# Swapping side chains on a minibinder against flavodoxin

The target is a flavodoxin from Bacillales.

Target sequence: MAKIVIAYASMSGNTEEIADLLKESIVPFEHEIEVLEIEQMDVNDLLDYDGILIGSYTWGDGDLPYETDDFYEDLLTLDLTGKKAAVFGSGDHAYPKFCAAVDLLEERLKECNAELIQDGLKVELTPETQEEIDHCVDFAVNFASKIGD

Starting minibinder: QSLEELREEFYRRVREALAAVGTPELKAKFQQLRAARRDYMHRLMSLIQEKQAAGKGLDDPELAALWEEVNETMAFYKEVGDYLRAAIAEQDQ

Predicted complex (target, then binder):
Amino acid sequence: MAKIVIAYASMSGNTEEIADLLKESIVPFEHEIEVLEIEQMDVNDLLDYDGILIGSYTWGDGDLPYETDDFYEDLLTLDLTGKKAAVFGSGDHAYPKFCAAVDLLEERLKECNAELIQDGLKVELTPETQEEIDHCVDFAVNFASKIGD
Amino acid sequence: QSLEELREEFYRRVREALAAVGTPELKAKFQQLRAARRDYMHRLMSLIQEKQAAGKGLDDPELAALWEEVNETMAFYKEVGDYLRAAIAEQDQ
Repeated sequence: MAKIVIAYASMSGNTEEIADLLKESIVPFEHEIEVLEIEQMDVNDLLDYDGILIGSYTWGDGDLPYETDDFYEDLLTLDLTGKKAAVFGSGDHAYPKFCAAVDLLEERLKECNAELIQDGLKVELTPETQEEIDHCVDFAVNFASKIGD
Repeated sequence: QSLEELREEFYRRVREALAAVGTPELKAKFQQLRAARRDYMHRLMSLIQEKQAAGKGLDDPELAALWEEVNETMAFYKEVGDYLRAAIAEQDQ
């Protein structure tokens, strides 16, 4: 049993729906799971967890949204050595740089010495089709199985 | 609180944080600025979402003006935030 945080920022509810689906998919692994909004947390809270899932939507021309930009900068104060992490996000292919916030957060987590244990999950808006839902479930299951190692 | 009041509070907190550079109060003033910015941005995004739910698109001048205000505020805050973080780092050395 490990302690996992899912920390997310969501504007229209899209990223929140992804976070909820990830949480529900991890439940069978019997880890301790907390779901938190990035705006409401101190980056030092991350040090309490074994597994870290960070989720964000992408803003404007490939930028971090207002909820995550201070968090992104604050991450530079942490050493996440020994922590396993992955990133997820919602985007819209109508805009350039689809899900660029995922890429930015992955790079920052590497700078903080976290182990990125899988590729980021990038979702068009919200998972609606069974194929899209299965992709999110597979991402969550893979993460939860690796935290247990 | 109205959008105008939140906008005024945000700019007031910017001025207060900038004036606090070089003083022990800088970190606390920056935290107050962060909170004011969140409240202001939440209100702007809420107004945008209301118009989108009412079926408005980017050809609506009010929705376009709200998006412009969001983008301008984020660009401005990035500049201020970068400066204030650098100032905090210098004080901690």

The structures and all effects on binding described here are a model's predictions, plausible estimates that have not been measured.

## N71R

N71R is predicted to make binding much weaker. In the starting design, Asn71 sits on the binder's third helix and only grazes Trp59, a loop residue of the target. With arginine there, the model cannot place the binder reliably. So slight a contact hardly accounts for the loss, though a long, charged side chain may have too little room beside the indole ring.

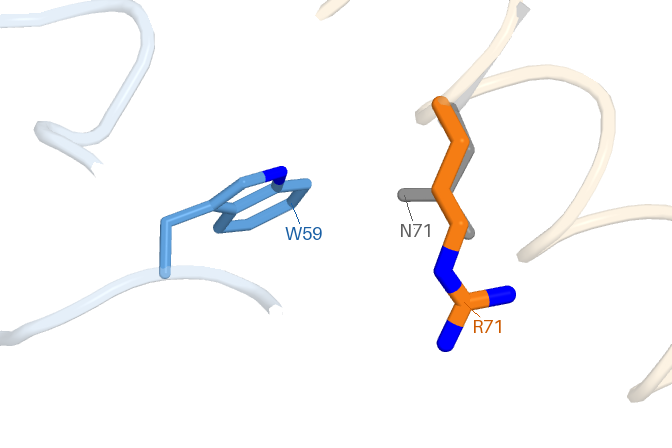
N71R beside the target's Trp59, with the variant laid onto the earlier design's pose, the old side chain in gray, the new one in orange and the target in blue. Only one of the repeated predictions is pictured each time, with dashes for its possible hydrogen bonds; some don't hold up in repeat predictions, and the text doesn't count them.

## M45F

For the M45F variant, the predicted affinity declines sharply. Met45, on the binder's second helix, lies against the target's Met11 and Trp59, and the phenylalanine version has no dependable docking position. Both side chains are hydrophobic, so shape is the likely issue: methionine can bend to fit between its neighbors, whereas a rigid ring cannot.

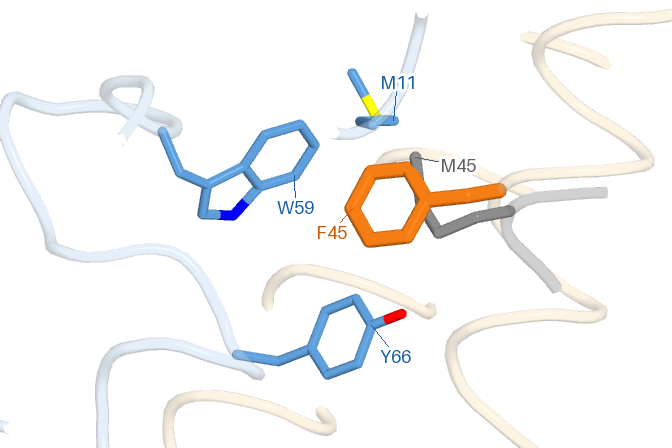
M45F with the target's Met11, Trp59 and Tyr66.

## M41Q

For binding to the target, M41Q is predicted to be neutral. The binder's Met41, also on the second helix, rests against the target's Tyr66, and glutamine keeps that contact, suggesting that a polar side chain of similar length will do here. Nearby, the binder's His42 loses its hydrogen bond to the target's Glu39, and the binder's Met74 comes away from Tyr66, at no evident cost. The starting sequence remains the working design.

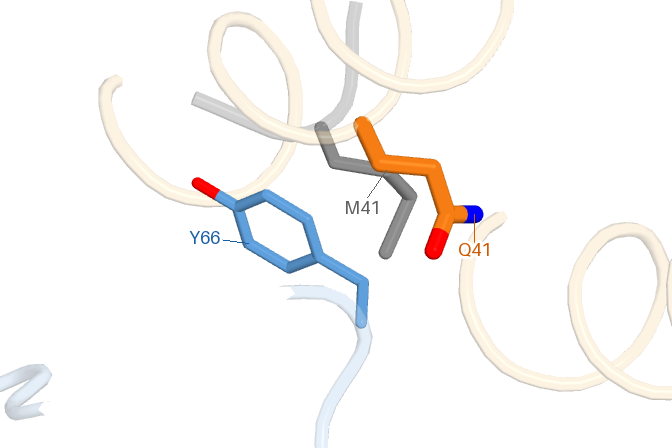
M41Q next to the target's Tyr66.

## R34I

Modelled binding under R34I is severely impaired. From the binder's second helix, Arg34 lies against the target's Asp70 and forms salt bridges with both Asp70 and Asp74. Isoleucine has neither the charge nor the reach for this, and the predicted complex becomes uncertain. This acidic stretch of target helix appears to need a positive partner.

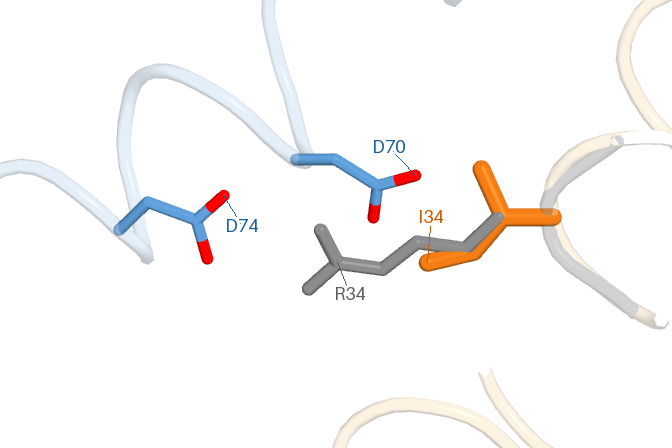
R34I with the target's Asp70 and Asp74, the variant laid onto the earlier design's pose.

## V70M

V70M is expected to make binding far weaker. The binder's Val70, on the third helix, is in contact with the target's Trp59, but with methionine the model finds no convincing arrangement of the two proteins. Since the swap keeps the position nonpolar, I suspect the extra length crowds a spot that valine already fills.

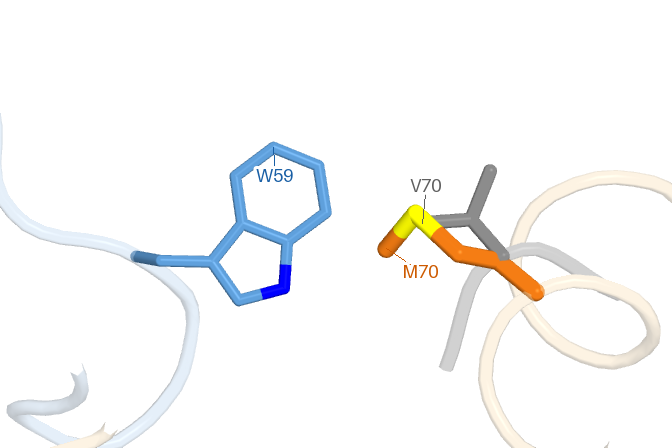
V70M against the target's Trp59, the variant superposed on the earlier design's pose.

## H42Y

For the H42Y variant, the computed affinity drops steeply. His42, on the binder's second helix, touches the target's Glu39 and Tyr66 and hydrogen-bonds to both. Tyrosine leaves the docking unresolved. Its polar group sits much farther from the backbone, but the Glu39 bond was already lost harmlessly under M41Q, so the larger ring may be more of a problem than the missing bonds.

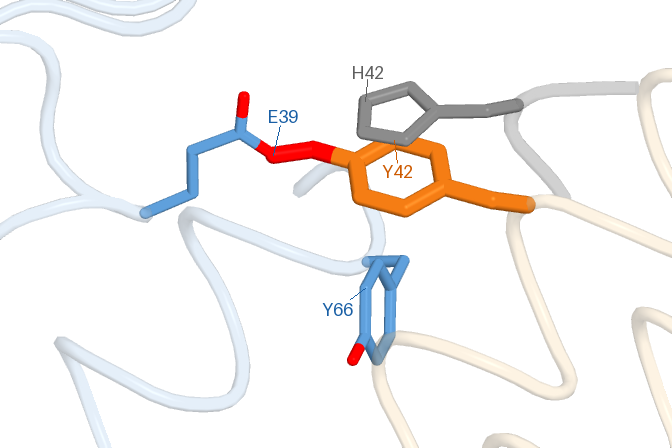
H42Y with the target's Glu39 and Tyr66.

## Q49Y

For predicted binding, Q49Y is neutral. Gln49, farther along the binder's second helix, hydrogen-bonds to the backbone of the target's Met11. Tyrosine makes no lasting contact with the target, and the binder's His42 again lets go of its bond to Glu39. Neither hydrogen bond seems to contribute much, and the working design keeps its glutamine.

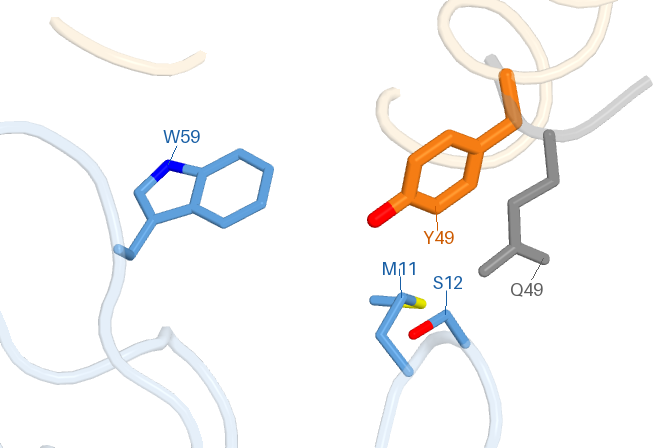
Q49Y near the target's Met11, Ser12 and Trp59.

## Y77H

Binding under Y77H is predicted to be badly impaired. The binder's Tyr77, on the third helix, leans on the target's Asp70 and hydrogen-bonds to it. With histidine, no trustworthy complex emerges. Histidine is also aromatic and can donate a hydrogen bond, but it is shorter, so it probably cannot reach the carboxylate as the tyrosine hydroxyl does.

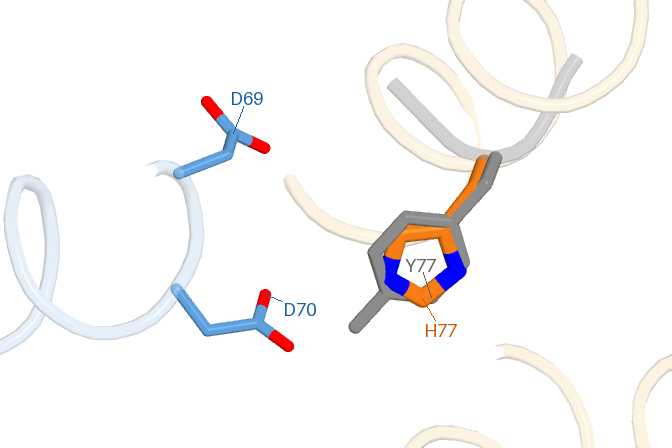
Y77H with the target's Asp69 and Asp70.

## M74E

M74E makes modelled binding much weaker. Met74 extends from the binder's third helix into a largely nonpolar patch formed by the target's Trp59, Pro65 and Tyr66. The glutamate variant fails to settle in any well-supported position. A carboxylate would be costly to bury among those rings, and the target's nearby acidic residues may add repulsion.

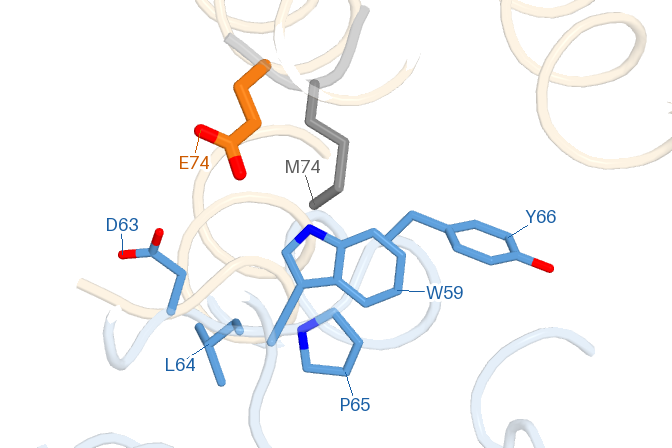
M74E with the target's Trp59, Asp63, Leu64, Pro65 and Tyr66, the variant laid onto the earlier design's pose.

## M74Q

For the M74Q variant, the expected affinity also falls a long way. Glutamine is uncharged and about as long as methionine, yet the model again cannot dock the binder with any certainty. Charge alone therefore does not explain the glutamate result. Taken together, the two swaps suggest that the patch around the target's Trp59, Pro65 and Tyr66 needs a nonpolar partner at binder position 74.

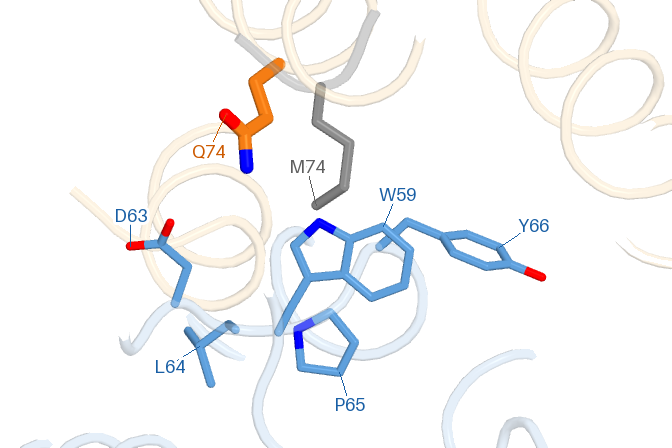
M74Q with the target's Trp59, Asp63, Leu64, Pro65 and Tyr66, the variant superposed on the earlier design's pose.

## W67L

For binding to the target, W67L is predicted to be strongly beneficial. Trp67, on the binder's third helix, meets the target's Trp59, and leucine preserves that contact with a smaller side chain. Meanwhile the binder's His42 gives up its hydrogen bond to Glu39 and no longer rests against Tyr66. These contacts do not explain the gain, although leucine may let the helix seat more comfortably against the target's loop. W67L enters the working design.

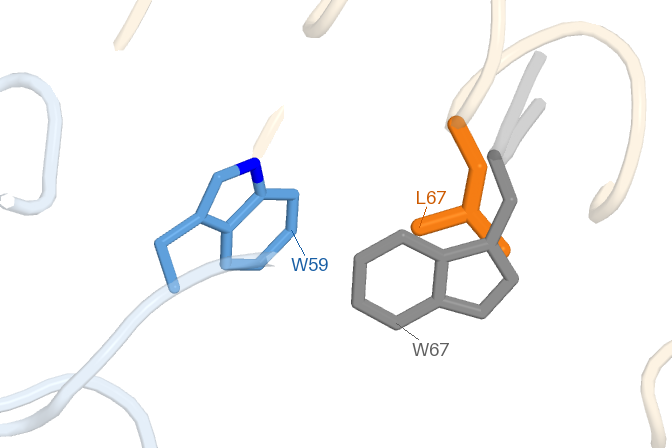
W67L beside the target's Trp59.

## R37D

Computed binding under R37D is heavily impaired. Arg37, on the binder's second helix, lies along the target's Tyr66, hydrogen-bonds to its backbone and forms salt bridges with Asp69 and Asp70. The aspartate variant has no reliable binding position. The likely reason is that a short, negative side chain cannot donate the hydrogen bond and is repelled by the very carboxylates that attracted arginine.

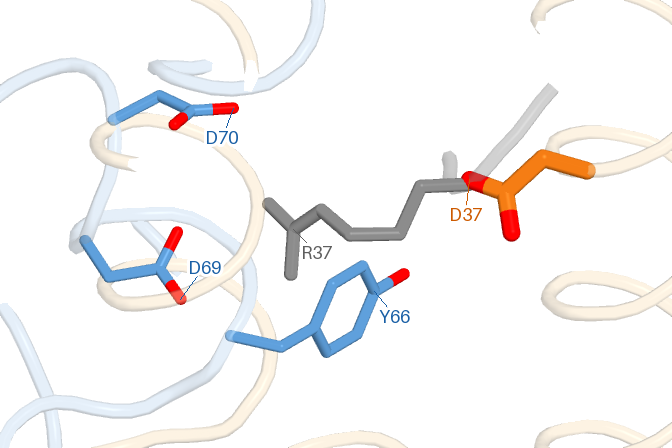
R37D with the target's Tyr66, Asp69 and Asp70, the variant laid onto the earlier design's pose.

## Y77L

Y77L is predicted to make binding far weaker. Where the binder's Tyr77 touches and hydrogen-bonds to the target's Asp70, leucine has no persistent contact with the target at all. The binder's Arg37 also loses its bond to the backbone of Tyr66. With both histidine and leucine faring poorly, the position seems to need tyrosine's combination of length and a hydrogen-bonding tip.

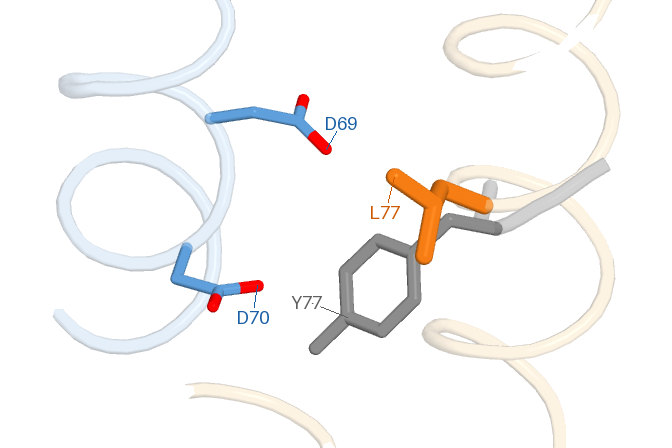
Y77L with the target's Asp69 and Asp70.

## D82H

For the D82H variant, the predicted affinity improves. Asp82, on the binder's third helix, holds a negative charge close to the target's Glu73. Histidine removes that pairing of like charges, and instead touches Glu73 and hydrogen-bonds to it. The binder's Arg85 also gains a salt bridge to the target's Asp74. Relief of repulsion and the new bonds probably both help, and D82H joins W67L in the working design.

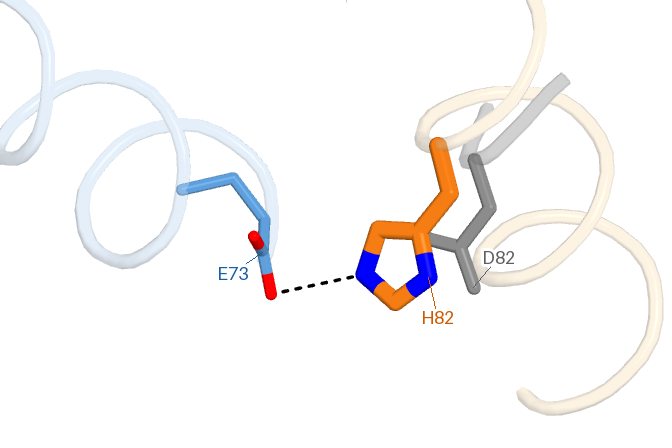
D82H next to the target's Glu73.

## Q49M

For modelled binding, Q49M is neutral. In the working design, the binder's Gln49 both touches the target's Met11 and hydrogen-bonds to its backbone. Methionine retains the contact without the bond. This agrees with Q49Y in suggesting that the hydrogen bond is dispensable, and the swap is not carried forward.

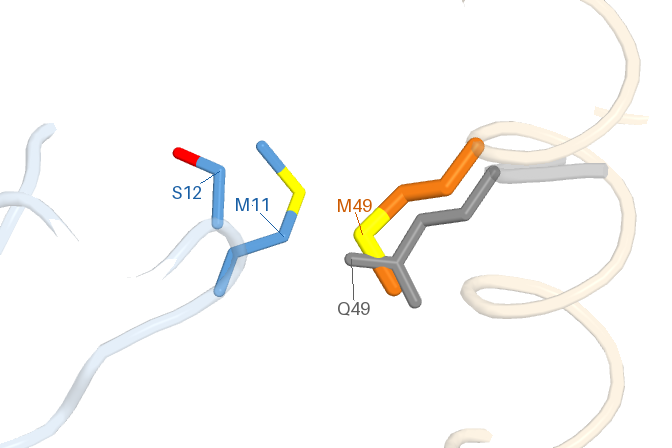
Q49M near the target's Met11 and Ser12.

## Q31L

Binding under Q31L is expected to be preserved. Position 31 is on the binder's second helix, and neither glutamine nor leucine makes a consistent contact with the target from there. The added hydrophobic surface presumably has nothing to engage, so the working design is unchanged.

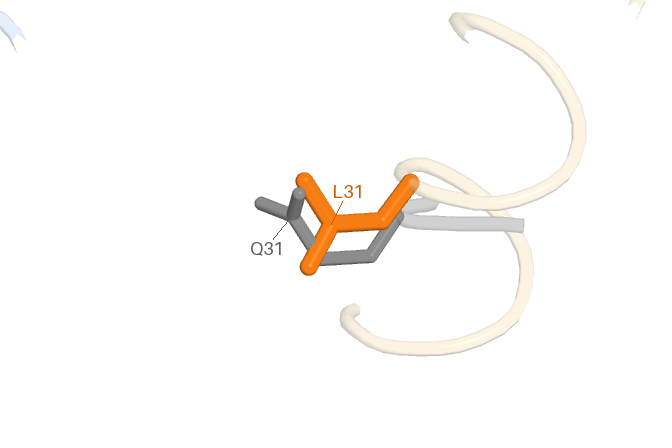
Q31L, with no target residue close enough to be drawn.

## R37K

R37K makes predicted binding stronger. By this step, the binder's Arg37 lies against the target's Tyr66, hydrogen-bonds to its backbone and forms a salt bridge with Asp69. Lysine keeps the backbone bond, gives up the packing against Tyr66 and pairs with Asp70 instead. The binder's Met74 also trades its contact with Trp59 for one with Asp69. These exchanges do not clearly explain the gain, but alongside R37D they suggest that the position needs a positive hydrogen-bond donor, with the slimmer lysine perhaps fitting better. The swap is kept.

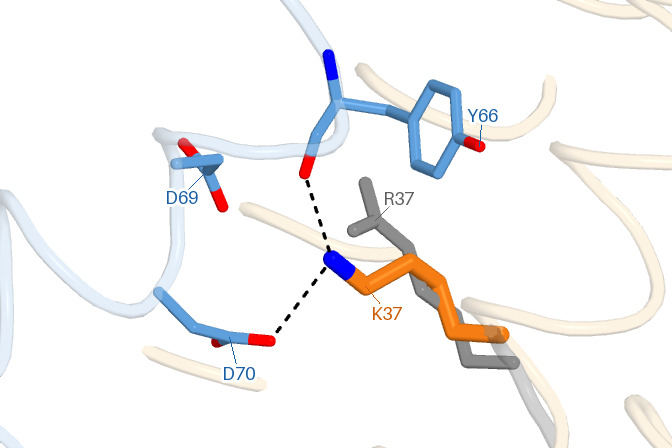
R37K with the target's Tyr66, Asp69 and Asp70.

## W67L/D82H/R37K

The best design of the run carries W67L/D82H/R37K. It is predicted to bind far better than the starting design, and the model is confident of its interface.

Final minibinder: QSLEELREEFYRRVREALAAVGTPELKAKFQQLRAAKRDYMHRLMSLIQEKQAAGKGLDDPELAALLEEVNETMAFYKEVGHYLRAAIAEQDQ

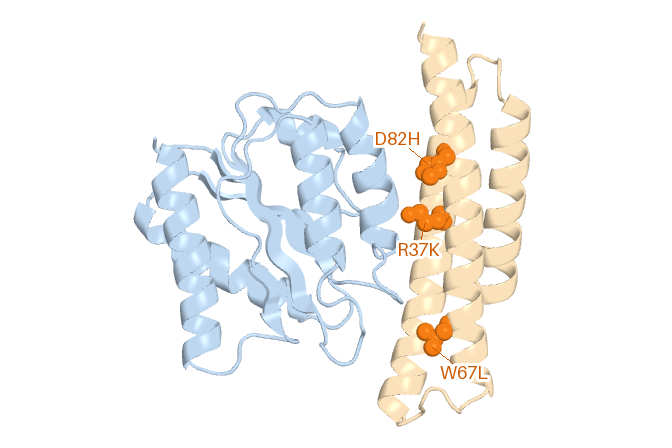
The whole final complex, with the target in pale blue, the binder in pale orange and the side chains that differ from the start as orange spheres.

## What this target wants from a binder

The predictions favor a binder whose second and third helices cover two neighboring surfaces. One is the nonpolar patch around the target's Met11, Trp59 and Tyr66, which suits hydrophobic side chains of modest size: the binder's Met45, Leu67, Val70 and Met74. Avoid extra bulk here. Phenylalanine at 45 and methionine at 70 are both strongly disfavored, while trimming tryptophan to leucine at 67 gives the largest predicted gain. Position 74 should stay nonpolar. It is also safer to keep the binder's Asn71, which ends up hydrogen-bonded to the target's Trp59, and His42, even though it makes no regular contact in the final complex, since the larger replacement tried at each fares badly.

The other surface is the acidic helical face bearing the target's Asp69, Asp70, Glu73 and Asp74. Here the predictions favor positive charges and hydrogen-bond donors with enough reach: arginine at binder position 34, lysine ahead of arginine at 37, tyrosine at 77 and histidine at 82. The binder's Arg85 adds salt bridges, though no swap tests it. The target's Asp70 looks central, engaging Arg34, Lys37, Tyr77 and Arg85. Avoid acidic side chains facing this surface, and avoid exchanging its polar partners for shorter or purely hydrophobic ones.

Binder positions 31, 41 and 49 tolerate the swaps tried, with no predicted gain. On this evidence, the better prospects lie in refining the fit around the target's Trp59 and removing like charges opposite its acidic helix.